# Reading an Antibody Interface on a DUF982 Domain Protein

The target is a DUF982 domain-containing protein from Pseudaminobacter manganicus, and the binder is an antibody Fv made of a heavy chain (HC) and a light chain (LC). DUF marks a domain of unknown function. Each chain is numbered sequentially from its first residue.

Target: MNRLQFFSSVRVSRGSGHPVEDIENVAEALAFLREWPVGRRGPVYRCAFNCCSAAMAMQMTAEEARKSFTGFARITGLLVDSGTPPLPVGREAKPGTLAH

Starting design: VH: EVQLLESGGGLVQPGGSLRLSCAASGFTFDDFFMAWVRQAPGKGLEWVSLLLPIVDLTYYADSVKGRFTISRDNSKNTLFLQMNRLRVEDTAVYFCVRMVVNDDGTEQLWGRGTLVTVSS VL: DIQMTQSPSTLSASVGDRVTMTCRASQTIYKGLAWYQQKPGKAPKLLIYQASSLESGIPSRFSGSGSGTEFTLTISSLQPDDVATYYCQQSFDDFTFGLGTKVEIK

Every structure and every change in binding described here is computed by a model; none of it has been measured in a laboratory.

The site is formed mostly by helical residues of the target, with loops at its edges. It offers a greasy patch (Val44, Cys47, Ile75) ringed by arginines (Arg40, Arg46, Arg66, Arg74). In the starting design, HC Phe33 and Leu52 lie over the patch, while LC Asp93 pairs with target Arg40. Each trial below changes the running best, which at first is the starting design.

## CDR-L1 beside Thr76

Trial 1 makes the mutation Y30T in LC. Tyr30 sits in CDR-L1 and makes only slight contact with target Arg14. Computed binding goes up plainly, and Thr30 joins the running best. The threonine side chain now hydrogen-bonds to the backbone of target Thr76, although LC Gln50 loses its contact with target Gly77. A likely reason is that a small polar side chain gains a defined partner where the large ring had little to hold.

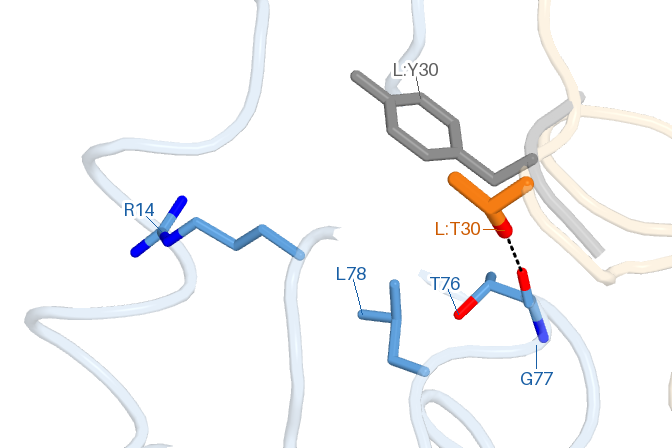
LC Y30T, with the old side chain in gray, the new one in orange and target residues Arg14, Thr76, Gly77 and Leu78 in blue. Each close-up shows one of several predicted models, with close polar atoms joined by dashes; a bond that most other predictions lack is treated as absent in the text.

## The Heavy-Chain Loops over the Helices

Trial 2 combines three HC mutations: F33I in CDR-H1, L50P in CDR-H2 and D104L in CDR-H3. Phe33 covers target Val44 and Cys47, Leu50 rests against Pro43, and Asp104 grazes Arg74. Computed binding goes down by a large margin, so the running best is unchanged. The model cannot place this variant reliably, which leaves its new contacts unknown. With three mutations at once, the loss cannot be pinned on any one of them.

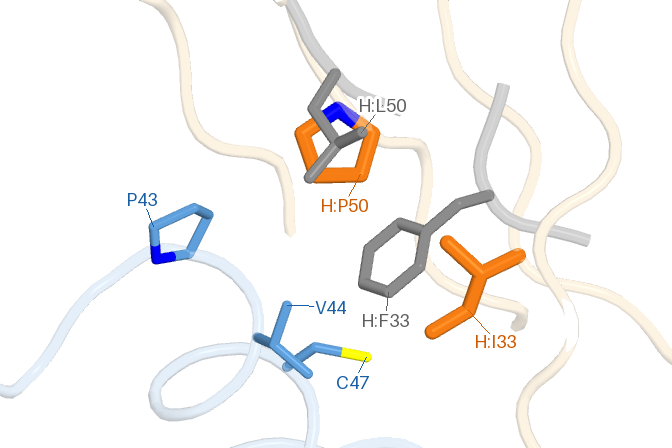
HC F33I and L50P, with target residues Pro43, Val44 and Cys47.

Trial 3 makes a single mutation, HC D103L, in CDR-H3. Asp103 forms a salt bridge with target Arg66 and also touches Thr70. Computed binding goes down, again by a lot, and Asp103 stays. No trustworthy placement of the variant emerges. The probable cause is charge: leucine cannot pair with Arg66 as aspartate does.

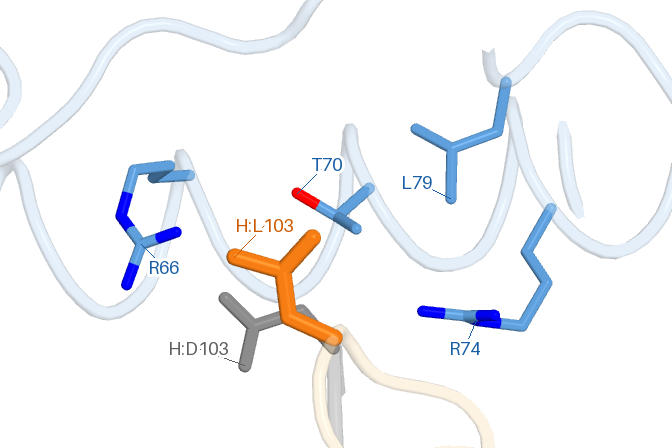
HC D103L, with target residues Arg66, Thr70, Arg74 and Leu79.

## CDR-L1 and the Edge of CDR-H2

Trial 4 returns to CDR-L1 with LC G32V. Gly32 has no side chain, and its backbone hydrogen-bonds to the backbone of target Thr76. Computed binding goes down heavily, and glycine is kept. Val32 does touch Thr76, but the whole pose shifts. HC Asp103 loses its salt bridge with Arg66, LC Thr30 its bond to the Thr76 backbone, and LC Thr28 its backbone hydrogen bond to Arg40. In exchange, HC Asp31 pairs with target Lys67, while HC Tyr59 bonds to the backbone of Arg46 and touches Cys47. It seems likely that valine is simply too bulky for this close spot.

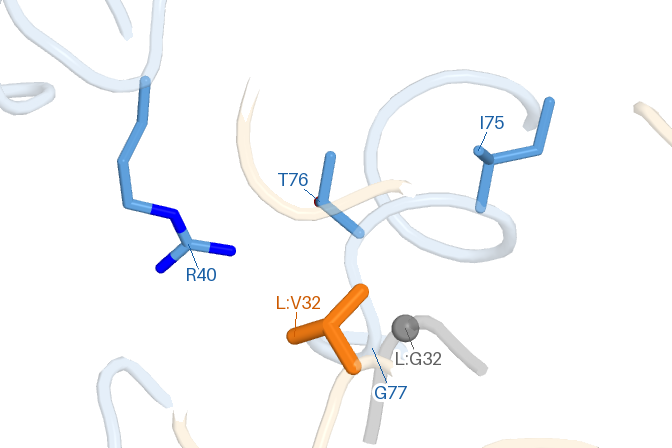
LC G32V, with target residues Arg40, Ile75, Thr76 and Gly77.

Trial 5 moves to CDR-H2 with HC Y59I. Tyr59 lies against target Pro43 and Arg46 at the edge of the site. Computed binding goes down, and the drop is large; Tyr59 remains in the running best. The model gives no dependable pose for the isoleucine variant, so the contacts offer no explanation.

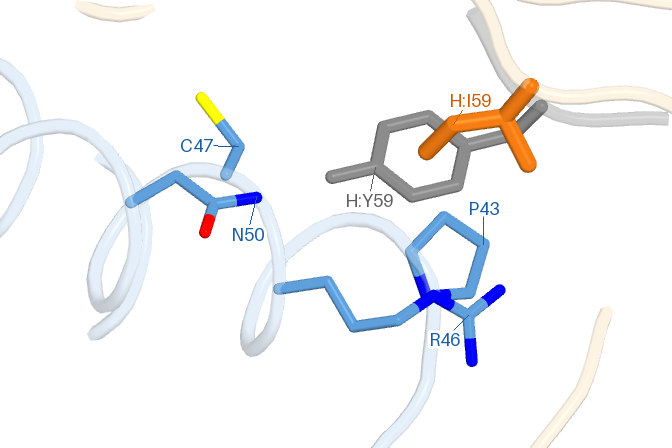
HC Y59I, laid onto the earlier design's pose, with target residues Pro43, Arg46, Cys47 and Asn50.

## CDR-L3 and CDR-H3 across the Site

Trial 6 joins HC F33S with LC D93A and D94E. HC Phe33 covers target Val44 and Cys47. LC Asp93, in CDR-L3, both touches and forms a salt bridge with Arg40, and its neighbor Asp94 comes just within reach of Pro43. Computed binding goes down steeply, and none of the three is adopted. The variant's pose is too uncertain to read. Serine removes an aromatic surface and alanine removes a charge, but this trial cannot say which change matters.

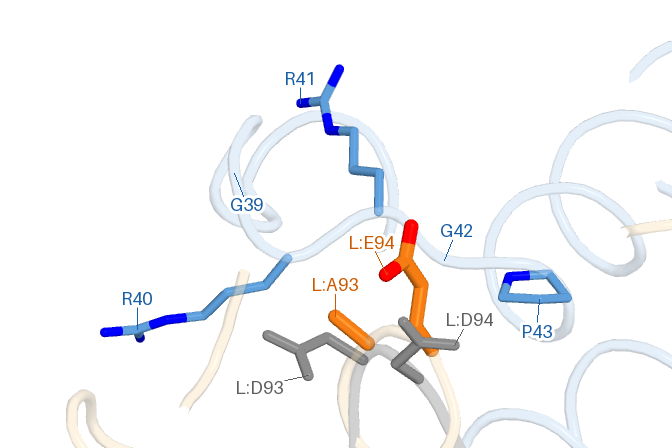
LC D93A and D94E, with target residues Gly39, Arg40, Arg41, Gly42 and Pro43.

Trial 7 makes HC T106I, near the end of CDR-H3. Thr106 has no lasting contact with the target. Computed binding goes up by a large margin, and Ile106 enters the running best. The isoleucine lies against target Arg74. Elsewhere, HC Phe32 gains contact with Val44, Gly71 and Ile75, while HC Tyr59 lets go of Arg46. A reasonable inference is that a larger, nonpolar side chain buries surface that threonine leaves uncovered.

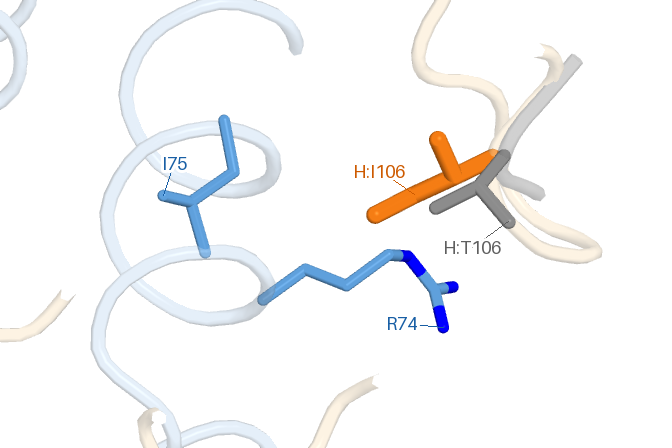
HC T106I, with target residues Arg74 and Ile75.

Trial 8 changes three LC residues: G32A, S91N and D93G. Gly32 still holds the Thr76 backbone through its own, Ser91 hydrogen-bonds to the backbone of target Ile75 and rests on that residue, and Asp93 pairs with Arg40. Computed binding goes down sharply, leaving the running best as it was. Once more there is no pose to rely on. All three positions touch the target, so the blame cannot be divided among them.

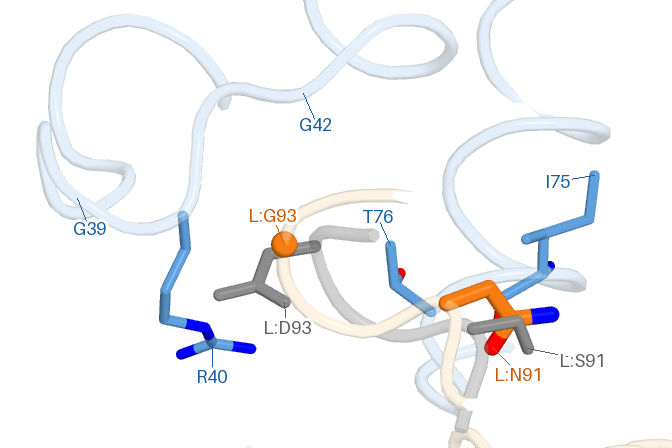
LC D93G and S91N, with target residues Gly39, Arg40, Gly42, Ile75 and Thr76.

Trial 9 changes one CDR-H3 residue, HC N102D. Asn102 meets target Arg74 through a backbone hydrogen bond. Computed binding goes down by a large amount, and asparagine stays. Yet Asp102 keeps that same backbone bond. What disappears is the contact of HC Phe32 with Val44, Gly71 and Ile75, while HC Phe33 gains Cys47 and LC Phe95 gains Pro43. The lost Phe32 contacts fit the drop, but how a mutation at 102 would cause them to go is not clear from the model.

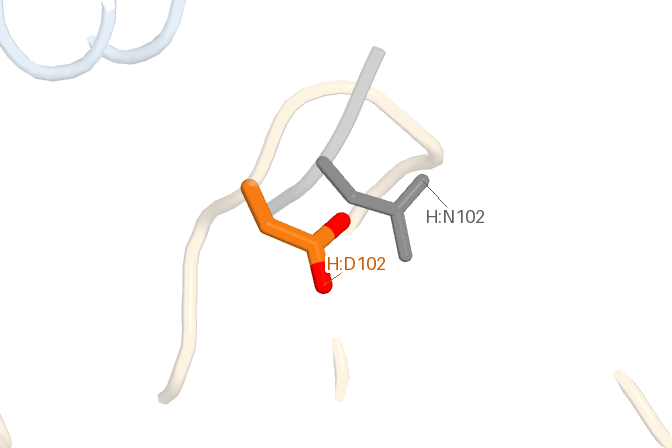
HC N102D, with no target residue close enough to be drawn.

## CDR-H2 over Pro43, Val44 and Cys47

Trial 10 brings together three HC mutations: L52F in CDR-H2, and M99S and E107R in CDR-H3. Leu52 sits on target Pro43 and Cys47, Met99 touches Ile75, and Glu107 has no steady partner. Computed binding goes up plainly, and all three are carried forward. Phe52 keeps both of leucine's contacts and adds Val44. Ser99 gives up the contact with Ile75, and Arg107 still finds no partner. HC Phe32 also reaches Cys47, and HC Val55 reaches Met60. The broader aromatic surface at 52 may contribute, but the three mutations are never separated.

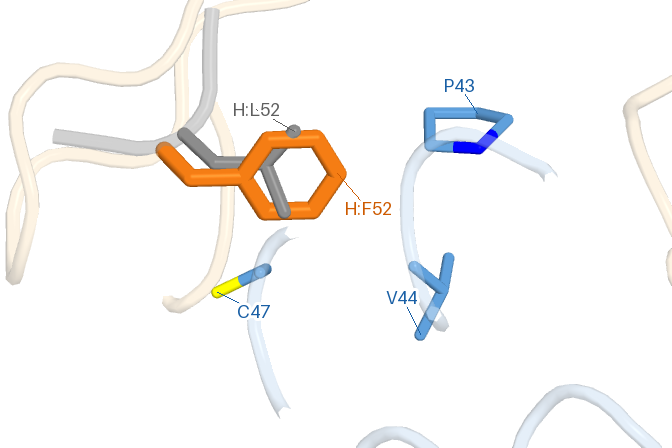
HC L52F, with target residues Pro43, Val44 and Cys47.

Trial 11 combines HC F52V and G105S with LC S91F. Phe52 covers target Pro43, Val44 and Cys47; Gly105 lies at the margin of Arg74; LC Ser91 bonds to the Ile75 backbone. Computed binding goes down a long way, and the running best holds. No pose of the variant can be trusted. Valine is smaller than phenylalanine, and phenylalanine cannot make serine's side-chain hydrogen bond, but either change, or G105S, could be at fault.

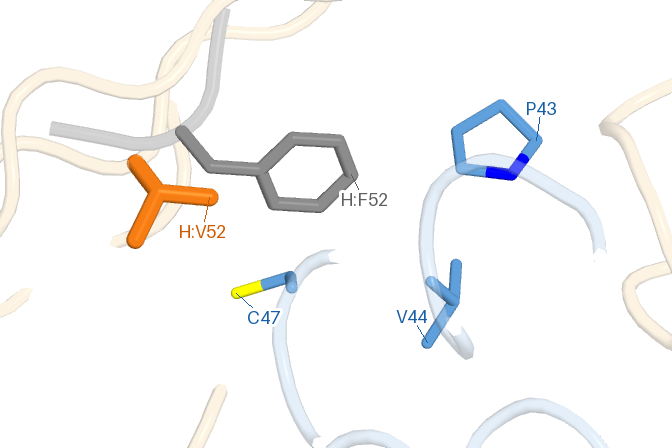
HC F52V, with target residues Pro43, Val44 and Cys47.

Trial 12 makes HC Y59E. In the current running best, Tyr59 touches only target Pro43. Computed binding stays level, and Tyr59 is retained. Glu59 keeps the contact with Pro43 and adds a salt bridge with Arg46. Around it, HC Leu50 gains Pro43, LC Thr28 regains its backbone bond to Arg40 and LC Gly32 its backbone bond to Thr76, whereas LC Ile2 and Gln27 lose their contacts with Arg40. The opposite charges of glutamate and Arg46 suit each other, but any benefit is probably offset elsewhere.

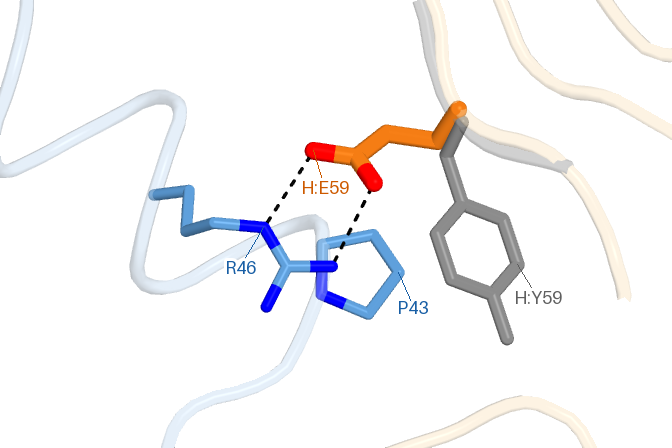
HC Y59E, with the old binder laid onto the new pose and target residues Pro43 and Arg46.

## Arg40 and the Rim of the Site

Trial 13 makes LC D93Q. Asp93 touches target Arg40, forms a salt bridge with it, and shares a backbone-to-backbone hydrogen bond with Gly42. Computed binding does not move appreciably, so aspartate stays. Gln93 still touches Arg40 and hydrogen-bonds to it, although LC Ile2 loses its own contact there. Presumably a polar side chain can stand in for the charged one at this position.

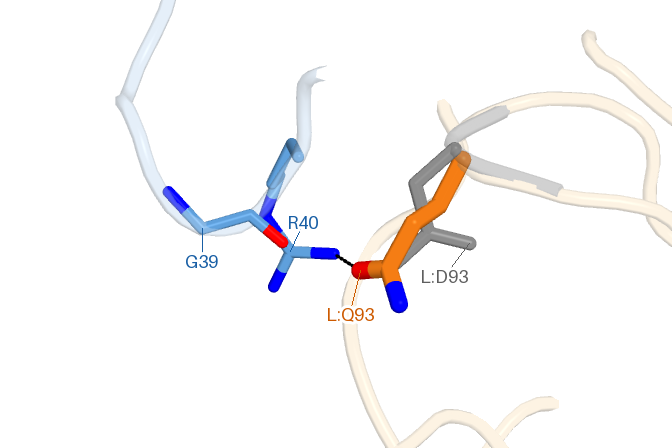
LC D93Q, with target residues Gly39 and Arg40.

Trial 14 tests HC position 59 with Y59V. Tyr59 rests on target Pro43. Computed binding is essentially unchanged, and the running best keeps tyrosine. Val59 preserves the contact with Pro43, and HC Leu50 now touches that proline too. The likely reading is that a modest nonpolar side chain is enough for this contact.

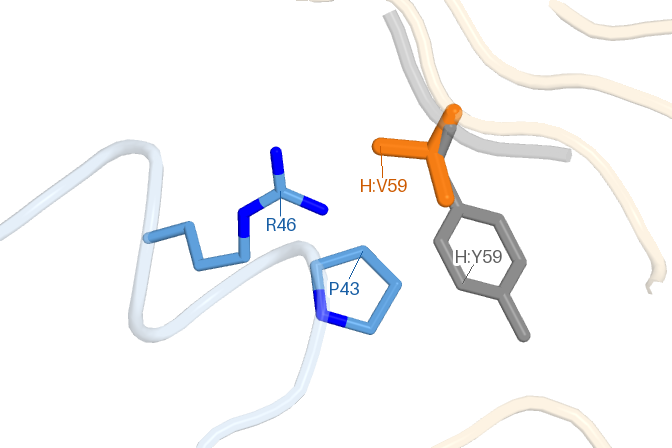
HC Y59V, with target residues Pro43 and Arg46.

Trial 15 sets three HC mutations together: F32L in CDR-H1, and F52L and L57F in CDR-H2. Phe32 spans target Val44, Cys47, Gly71 and Ile75; Phe52 covers Pro43, Val44 and Cys47; Leu57 lies on Arg46 and Cys47. Computed binding goes down by a large margin, and none is kept. Leu32 loses all steady contact, Leu52 retains only Cys47, and Phe57 trades Cys47 for Pro43 while holding Arg46. HC Ile54 also leaves Cys51, and LC Phe95 swaps Ile75 for Pro43. Less aromatic surface over the patch is a plausible cause, though the shares of the three mutations remain unknown.

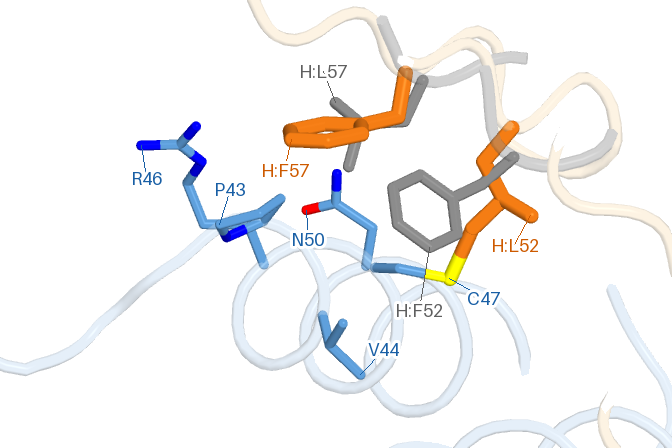
HC L57F and F52L, with target residues Pro43, Val44, Arg46, Cys47 and Asn50.

## The Final Design and What This Target Wants

The overall best is the running best after trial 10. It carries LC Y30T and HC T106I, L52F, M99S and E107R, and its predicted binding is far better than that of the starting design.

Final design: VH: EVQLLESGGGLVQPGGSLRLSCAASGFTFDDFFMAWVRQAPGKGLEWVSLLFPIVDLTYYADSVKGRFTISRDNSKNTLFLQMNRLRVEDTAVYFCVRSVVNDDGIRQLWGRGTLVTVSS VL: DIQMTQSPSTLSASVGDRVTMTCRASQTITKGLAWYQQKPGKAPKLLIYQASSLESGIPSRFSGSGSGTEFTLTISSLQPDDVATYYCQQSFDDFTFGLGTKVEIK

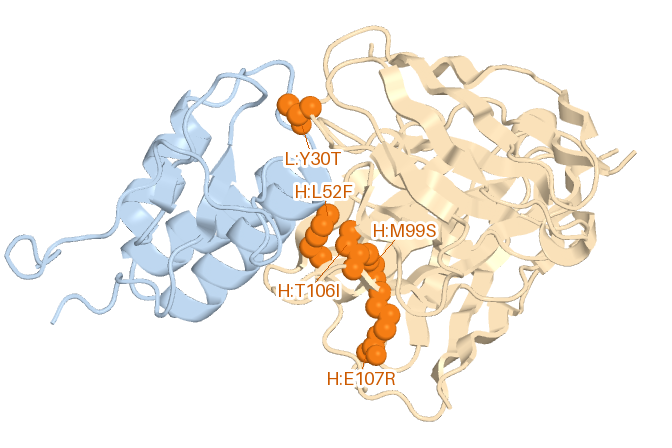
The whole final complex, with the target in pale blue, the binder in pale orange and the side chains that differ from the start as orange spheres.

The predictions favor a broad nonpolar surface from the heavy chain over target Val44, Cys47 and Ile75. HC Phe32 and Phe52 supply much of it, and every trial that shrinks either one fares worse, though always alongside other mutations. HC Ile106 has firmer support, since T106I is tried alone: a nonpolar side chain there is expected to help by lying against Arg74.

Charge matters at chosen points. HC Asp103 should keep its negative charge for Arg66. A negative charge is not welcome everywhere near an arginine, however: HC Asn102 is best left alone, even though the model does not show why. LC position 93 needs a partner for Arg40, and aspartate and glutamine serve about equally well. Alanine and glycine appear there only in losing combinations.

In CDR-L1, the predictions favor a small polar residue at LC 30 to hold the Thr76 backbone, and glycine at LC 32. Valine there is costly on its own, and alanine is suspect but untested alone. LC Ser91, which bonds to the Ile75 backbone, is also worth keeping, with the caution that its replacements were never isolated.

HC position 59 teaches a different lesson. Isoleucine fails there in an early design, yet glutamate and valine are neutral in a later one, so a mutation's predicted effect can depend on the design around it.